Engineer: The target is thioredoxin from Lasiosphaeriaceae: MTVHSIPNDAAFEEAIKSNKIAIVDIGAEWCPDCRATNPIFQRQSEDEKYKGIFFAKLNVDDLKPLSTSLDVRKIPTFLLYKDGVEVARLIEPKQPKLLLDFVEAGL

The starting nanobody, numbered sequentially like the target, is: QVQLQESGGGLVQAGGSLRLSCTASGRTFRLVLMGWFRQAPGKDREFVAAIYLKSGVTDNAGSVKGRFTISRDNAKNTVYLQMNSLKPEDTAVYYCAAATLFVPYTPEGFKYWGQGTQVTVSS

The two are predicted to dock like this:
Amino acid sequence: MTVHSIPNDAAFEEAIKSNKIAIVDIGAEWCPDCRATNPIFQRQSEDEKYKGIFFAKLNVDDLKPLSTSLDVRKIPTFLLYKDGVEVARLIEPKQPKLLLDFVEAGL
Amino acid sequence: QVQLQESGGGLVQAGGSLRLSCTASGRTFRLVLMGWFRQAPGKDREFVAAIYLKSGVTDNAGSVKGRFTISRDNAKNTVYLQMNSLKPEDTAVYYCAAATLFVPYTPEGFKYWGQGTQVTVSS
Repeated sequence: MTVHSIPNDAAFEEAIKSNKIAIVDIGAEWCPDCRATNPIFQRQSEDEKYKGIFFAKLNVDDLKPLSTSLDVRKIPTFLLYKDGVEVARLIEPKQPKLLLDFVEAGL
Repeated sequence: QVQLQESGGGLVQAGGSLRLSCTASGRTFRLVLMGWFRQAPGKDREFVAAIYLKSGVTDNAGSVKGRFTISRDNAKNTVYLQMNSLKPEDTAVYYCAAATLFVPYTPEGFKYWGQGTQVTVSS
């Protein structure tokens, strides 16, 4: 298991810099579309195939300056980082199952 | 390294159907997205259809709306393009393409390409 909660900017920097591959779920508790993707993201975080990926989440209501600086304007948005650099993002997937392909691209 | 091989092209009368196949070989486990582009004489290569290999989500260009269907057989590393109700303006070389990332549906976004298969639709 786990999807790690990011409570502040320092934890975000640690997540992307200390892990070769990181995927960050940017969302909110009030977001219906986020509720559709959450269980898929959680199941992927528990899959041994993806043990090399650091799965994390942050709440835009708690980290507005950070989410603004990342140019996140719609939620859920998933960011893929490799070696501390954002290499892809998935914005409001039209079908939640697209997350399966997005996480696969992280490998 | 990935190699893509198309098949199924040919000559067909307007209103007819063809099914194109594209088989991937080599290091295919990293492929995320496969699709089809086409190039008519004197025109740029244009997007036709794509499929995400894990989820099965598909997308089609507006110009082939309701007439072409992309599908996959992951066990065979193969995608198919079923082309129905063919029109003379569908005449083109059809190229299979693949990517290891989420990319725009443009030729510049896809890393791997087949050699192309000719589809000719007679009036």

Analyst: All structures and binding changes here are computed predictions, not measurements.

Engineer: The first variant combines Arg30Val, Ser55Gln and Phe102Ala in the binder. What do the original residues touch?

Analyst: On the target, Arg30 hydrogen-bonds to the Leu107 backbone and lies near the like-charged Lys82. Ser55 rests against Lys97 and hydrogen-bonds to Asp101, while the binder's Phe102 contacts Leu90, Leu98, Asp101 and the target's own Phe102. The combination is predicted to be deleterious. No reliable pose emerges, and with all three CDR loops altered, no single edit can be blamed.

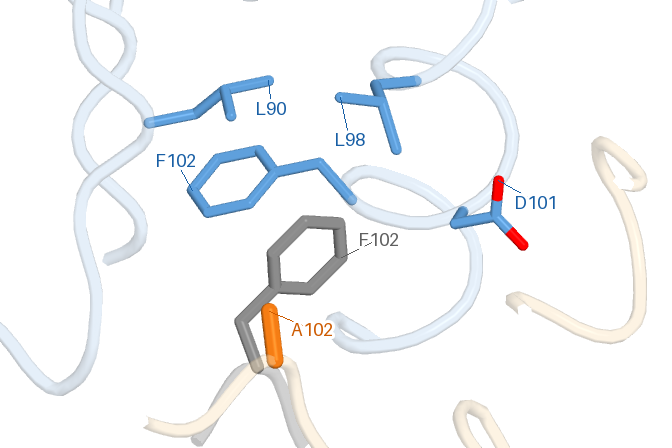
Phe102Ala overlaid on the earlier pose near target Leu90, Leu98, Asp101 and Phe102, with the old side chain gray, the new one orange and target residues blue. Dashes in these pictures mark polar contacts in a single prediction; the discussion ignores those that don't recur across predictions.

Engineer: What about Tyr52Thr with Val57Ile, both in CDR2?

Analyst: Tyr52 lies against Leu98 and Asp101 on a target helix, and Val57 meets target Gln95, Lys97 and Leu98. This pair is expected to hurt. Its placement is uncertain, but threonine may cover less of the helix than the ring does.

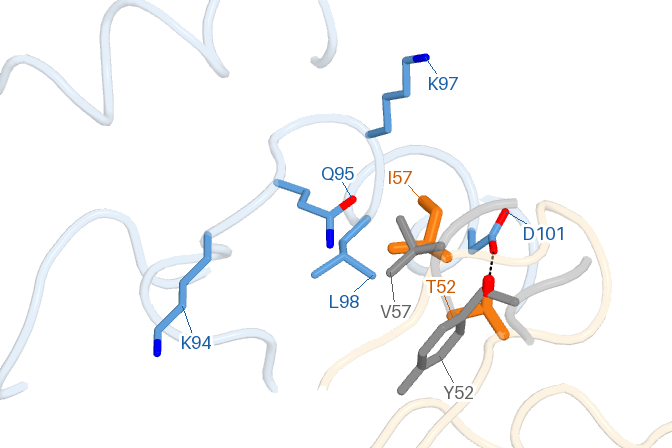
Tyr52Thr and Val57Ile beside target Gln95, Lys97, Leu98 and Asp101.

Engineer: And Tyr52Asp with Val57Thr?

Analyst: These replace the same two residues flanking target Leu98, and the result is a predicted loss. There is no dependable pose, though aspartate could repel target Asp101, and both edits bring polarity to a greasy surface.

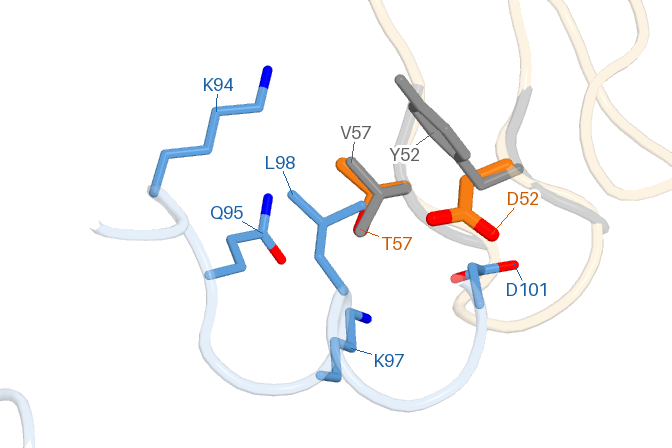
Tyr52Asp and Val57Thr overlaid on the earlier pose near target Lys97, Leu98 and Asp101.

Engineer: How does Asp59Asn with Phe102Leu fare?

Analyst: Binder Asp59 has no lasting contact, whereas binder Phe102 in CDR3 sits between the target's helix and its strand residue Leu90. The variant comes out behind in the prediction. With its binding mode unresolved, the two effects cannot be separated.

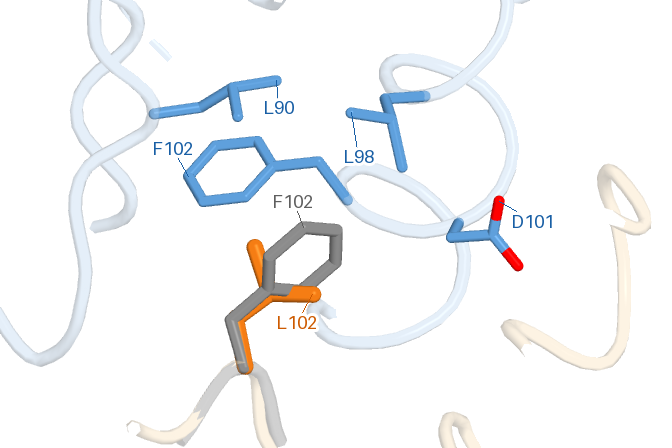
Phe102Leu overlaid on the earlier pose near target Leu90, Leu98 and Phe102.

Engineer: Suppose the edits are Lys54Asn and Ser55Thr.

Analyst: Binder Lys54 forms a salt bridge with target Glu104, touches Leu100 and Asp101, and lies near the like-charged Lys49. It and Ser55 both make backbone hydrogen bonds with Asp101. Changing them is predicted to impair binding. The pose is unreliable, but asparagine gives up the charge, and threonine may crowd the bonds to Asp101.

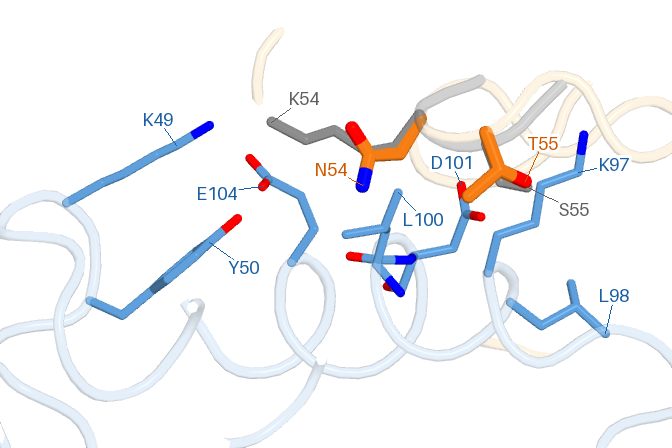
Lys54Asn and Ser55Thr overlaid on the earlier pose near target Lys97, Leu100, Asp101 and Glu104.

Engineer: What happens with Val32Ile and Leu53Tyr?

Analyst: Val32 in CDR1 touches target Ala105, and Leu53 in CDR2 makes a backbone hydrogen bond with target Asp101. The pair is predicted to be beneficial, and both edits enter the working design. Those contacts persist, and each new side chain also reaches target Glu104. Fuller coverage of the helix probably helps, though the credit cannot be divided.

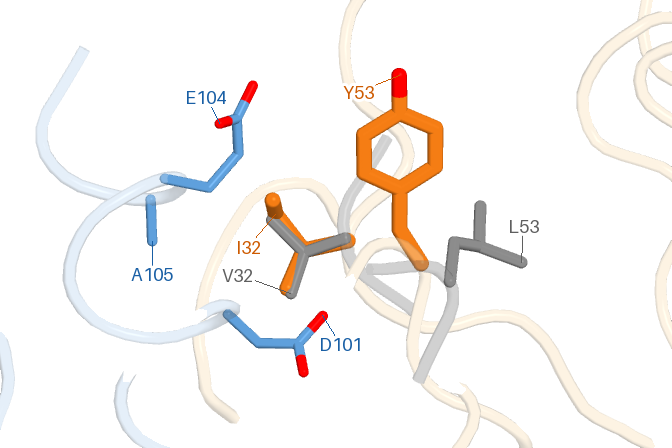
Val32Ile and Leu53Tyr beside target Asp101, Glu104 and Ala105.

Engineer: On that design, what does Val57Ser do?

Analyst: Val57 nestles against target Gln95, Lys97 and Leu98, and replacing it is expected to hurt. Serine gains a hydrogen bond to Gln95 but loses the packing. An exposed hydrogen bond competes with water, so it probably cannot repay the lost nonpolar contact.

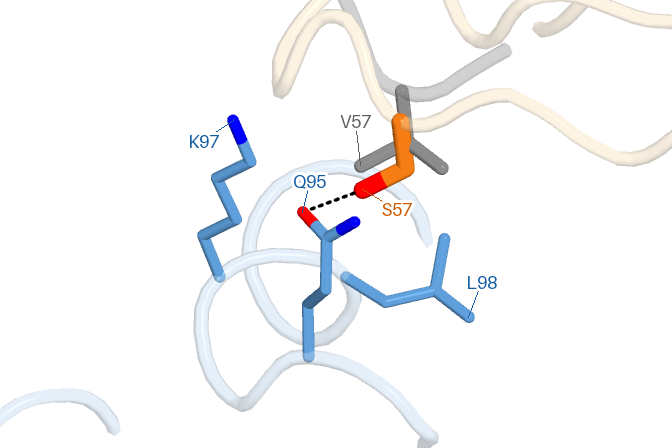
Val57Ser beside target Gln95, Lys97 and Leu98.

Engineer: What about Ile32Pro with Tyr53Leu?

Analyst: Both current residues touch target Glu104, and Ile32 also meets Ala105. The predicted loss is large, and no convincing pose remains. Proline could distort CDR1, while leucine gives up the ring's reach.

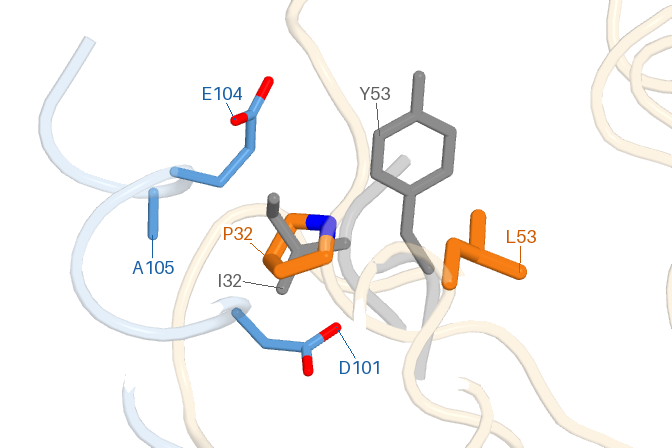
Ile32Pro and Tyr53Leu beside target Asp101, Glu104 and Ala105.

Engineer: And Phe102Leu alone?

Analyst: The binder's ring covers target Leu90, Leu98, Asp101 and Phe102. This edit is predicted to be strongly deleterious. Leucine is also hydrophobic, so its shape may be the problem, but there is no trustworthy pose to show why.

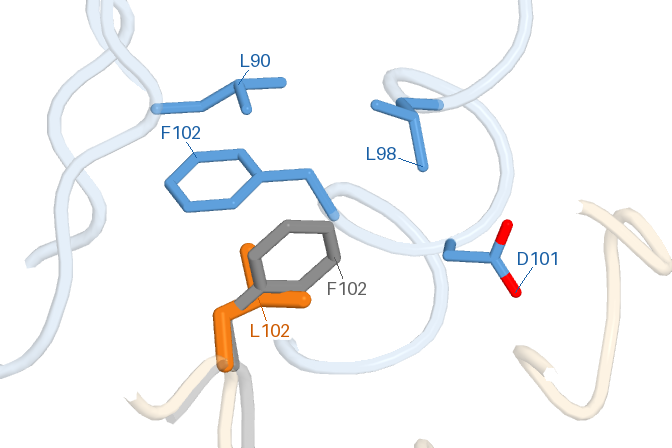
Phe102Leu overlaid on the earlier pose near target Leu90, Leu98, Asp101 and Phe102.

Engineer: How about Ile32Leu, Tyr53Leu and Ser55Thr together?

Analyst: The present residues line the target helix, with Ile32 at Ala105, Tyr53 at Glu104 and Ser55 at Lys97 and Asp101. The variant comes out far behind in the prediction. Its placement is unsettled, and any of these shape changes might spoil a close fit.

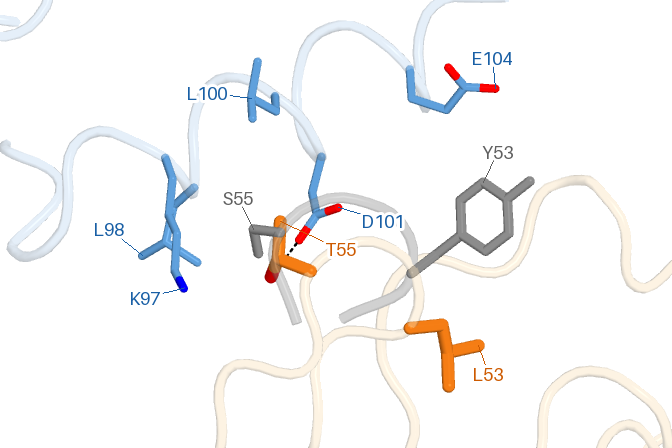
Tyr53Leu and Ser55Thr beside target Lys97, Asp101 and Glu104.

Engineer: What if the edits are Arg30Ala and Tyr53Ala?

Analyst: In the working design, Arg30 leans on target Leu107 and Tyr53 on target Glu104. Trimming both is expected to hurt badly. No credible pose results, and lost contact surface is only a possible explanation.

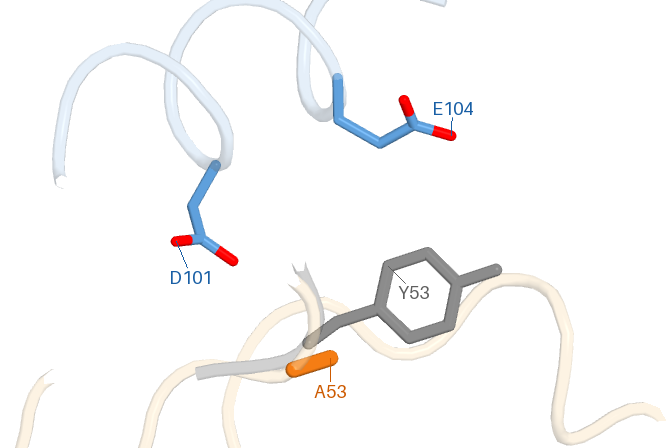
Tyr53Ala beside target Asp101 and Glu104.

Engineer: What does Phe102Trp do?

Analyst: It replaces the binder ring facing target Leu90, Leu98, Asp101 and Phe102. The edit is predicted to improve binding and joins the working design. Tryptophan keeps those contacts and adds target Ala88 and Ala105, although binder Lys54 stops packing against Asp101. The indole may fit this nonpolar patch well, which need not mean that size is what matters.

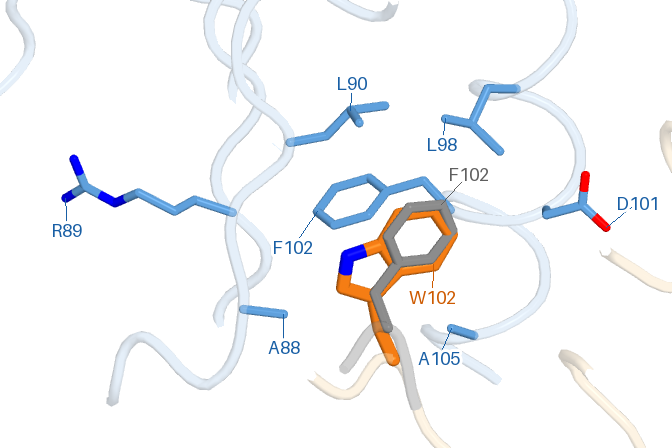
Phe102Trp beside target Ala88, Leu90, Leu98, Phe102 and Ala105.

Engineer: From there, what about Tyr53Phe, Lys54Tyr and Asp59Glu?

Analyst: Tyr53 now only grazes target Asp101, and Asp59 has no stable partner. Lys54 touches target Leu100, hydrogen-bonds to Asp101 through the backbone and pairs with Glu104. Together the edits give a large predicted loss. Removing the positive charge near two acidic residues is a plausible cause, but it is not isolated and the pose is doubtful.

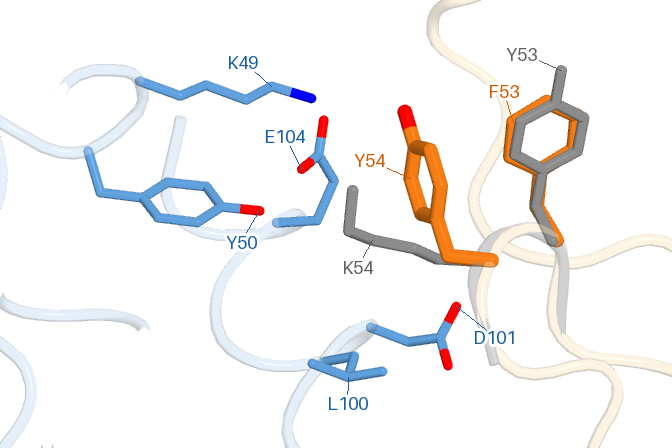
Tyr53Phe and Lys54Tyr overlaid on the earlier pose near target Leu100, Asp101 and Glu104.

Engineer: And Tyr52Phe with Val57Asp?

Analyst: Both existing residues touch target Leu98, with Tyr52 also at Asp101 and Val57 at Gln95 and Lys97. The pair is predicted to impair binding severely. No firm pose emerges, but aspartate may be costly to bury against Leu98, even with Lys97 nearby.

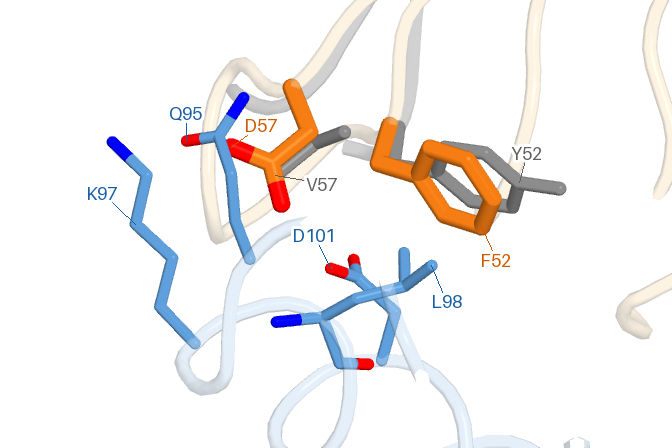
Tyr52Phe and Val57Asp overlaid on the earlier pose near target Gln95, Lys97, Leu98 and Asp101.

Engineer: What does Tyr52Phe do by itself?

Analyst: It removes the hydroxyl from the ring lying on target Leu98 and Asp101. The edit is predicted to be neutral, so the working design keeps tyrosine. Phenylalanine makes the same contacts, suggesting that the ring does the work and that Val57Asp drives the preceding loss.

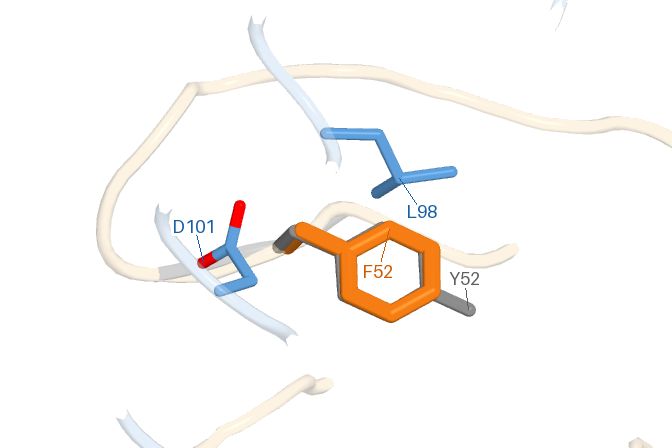
Tyr52Phe beside target Leu98 and Asp101.

Engineer: And Ser55Thr by itself?

Analyst: Ser55 sits against target Lys97 and bonds to Asp101 through both backbone and side chain. The predicted loss is large, with no reliable pose. Threonine retains a hydroxyl, so its extra methyl probably crowds the site or alters the loop.

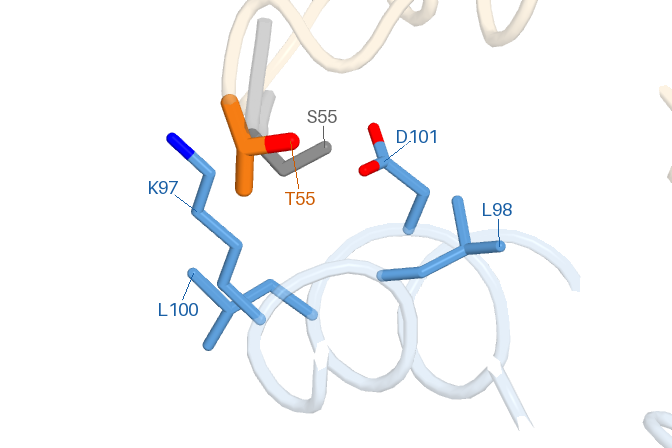
Ser55Thr overlaid on the earlier pose near target Lys97, Leu98, Leu100 and Asp101.

Engineer: What about Tyr52Phe with Tyr53Leu?

Analyst: Tyr52 covers target Leu98 and Asp101, while Tyr53 only brushes Asp101. This variant falls far behind in the prediction and has no clear pose. Since Tyr52Phe alone is neutral, suspicion falls on Tyr53Leu, though the tyrosine's sparse contacts do not explain the effect.

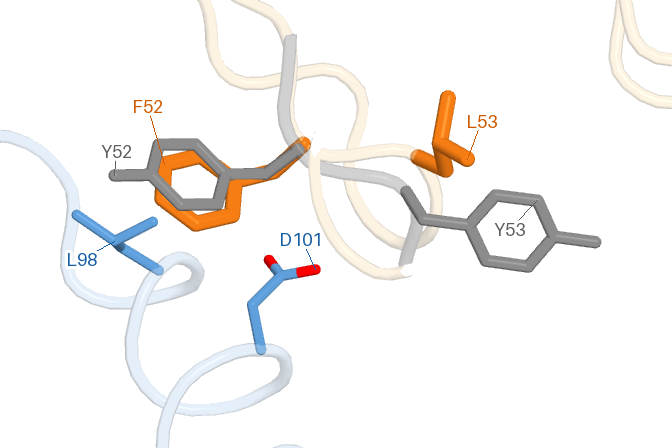
Tyr52Phe and Tyr53Leu overlaid on the earlier pose near target Leu98 and Asp101.

Engineer: How do Leu33Val, Tyr52Phe and Trp102Val fare together?

Analyst: Leu33 in CDR1 has no consistent target contact, Tyr52 lies on target Leu98 and Asp101, and Trp102 spans the patch from target Ala88 to Ala105. The variant comes out ahead in the prediction and becomes the working design. Val33 still has no steady partner, Phe52 keeps the ring's contacts, and Val102 touches only target Asp101 and Phe102. Meanwhile, binder Lys54 regains its packing on Asp101 and Ser55 reaches Leu100. The smaller residues may let CDR2 settle against the helix, but neither valine is tested alone.

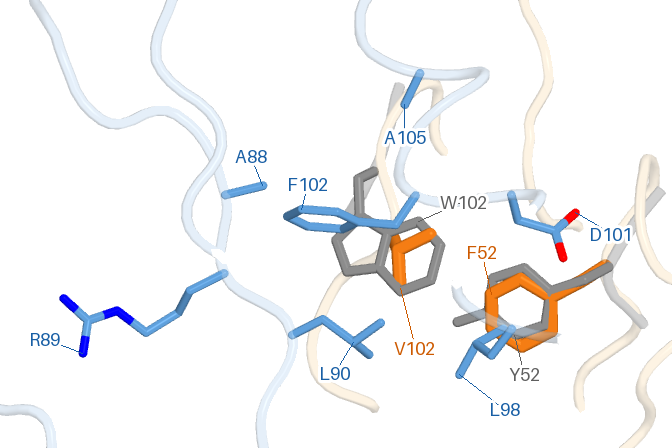
Tyr52Phe and Trp102Val beside target Leu90, Leu98, Asp101 and Phe102.

Engineer: Which design is best overall?

Analyst: This last one, carrying Val32Ile, Leu33Val, Tyr52Phe, Leu53Tyr and Phe102Val. It has a confidently modelled interface and a large predicted gain over the start.

Its sequence is: QVQLQESGGGLVQAGGSLRLSCTASGRTFRLIVMGWFRQAPGKDREFVAAIFYKSGVTDNAGSVKGRFTISRDNAKNTVYLQMNSLKPEDTAVYYCAAATLVVPYTPEGFKYWGQGTQVTVSS

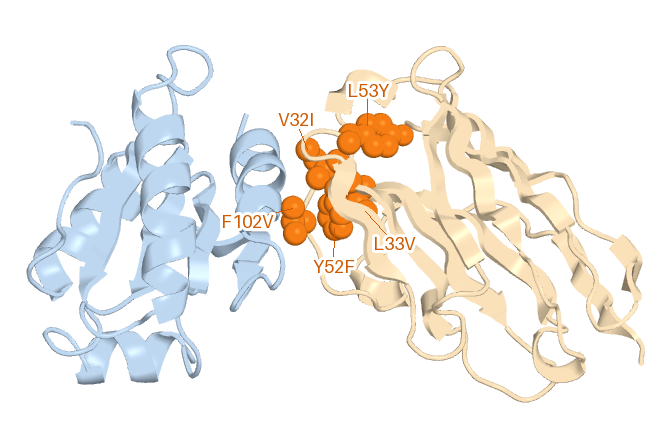
The final complex, with the target pale blue, the binder pale orange and side chains that differ from the start as orange spheres.

Engineer: So what does this target want from a binder?

Analyst: The predictions favor a close fit along the target helix from Lys97 to Ala105, centered on Asp101. In the binder's CDR2, that means an aromatic ring at 52 over Leu98, serine at 55 bonding to Asp101, and nonpolar valine at 57 beside Gln95 and Lys97. They also favor tyrosine at 53, lysine at 54 and isoleucine at 32, although these are only tested in combinations, and the Lys54 salt bridge is absent from the final model.

In CDR3, binder Leu101 meets target Val87 and Ala88. Binder position 102 suits a hydrophobic residue, with no simple size rule: tryptophan is favored over phenylalanine, and valine does well alongside Val33 and Phe52. The predictions argue against leucine at 102 or 53, threonine at 55, and serine or aspartate at 57.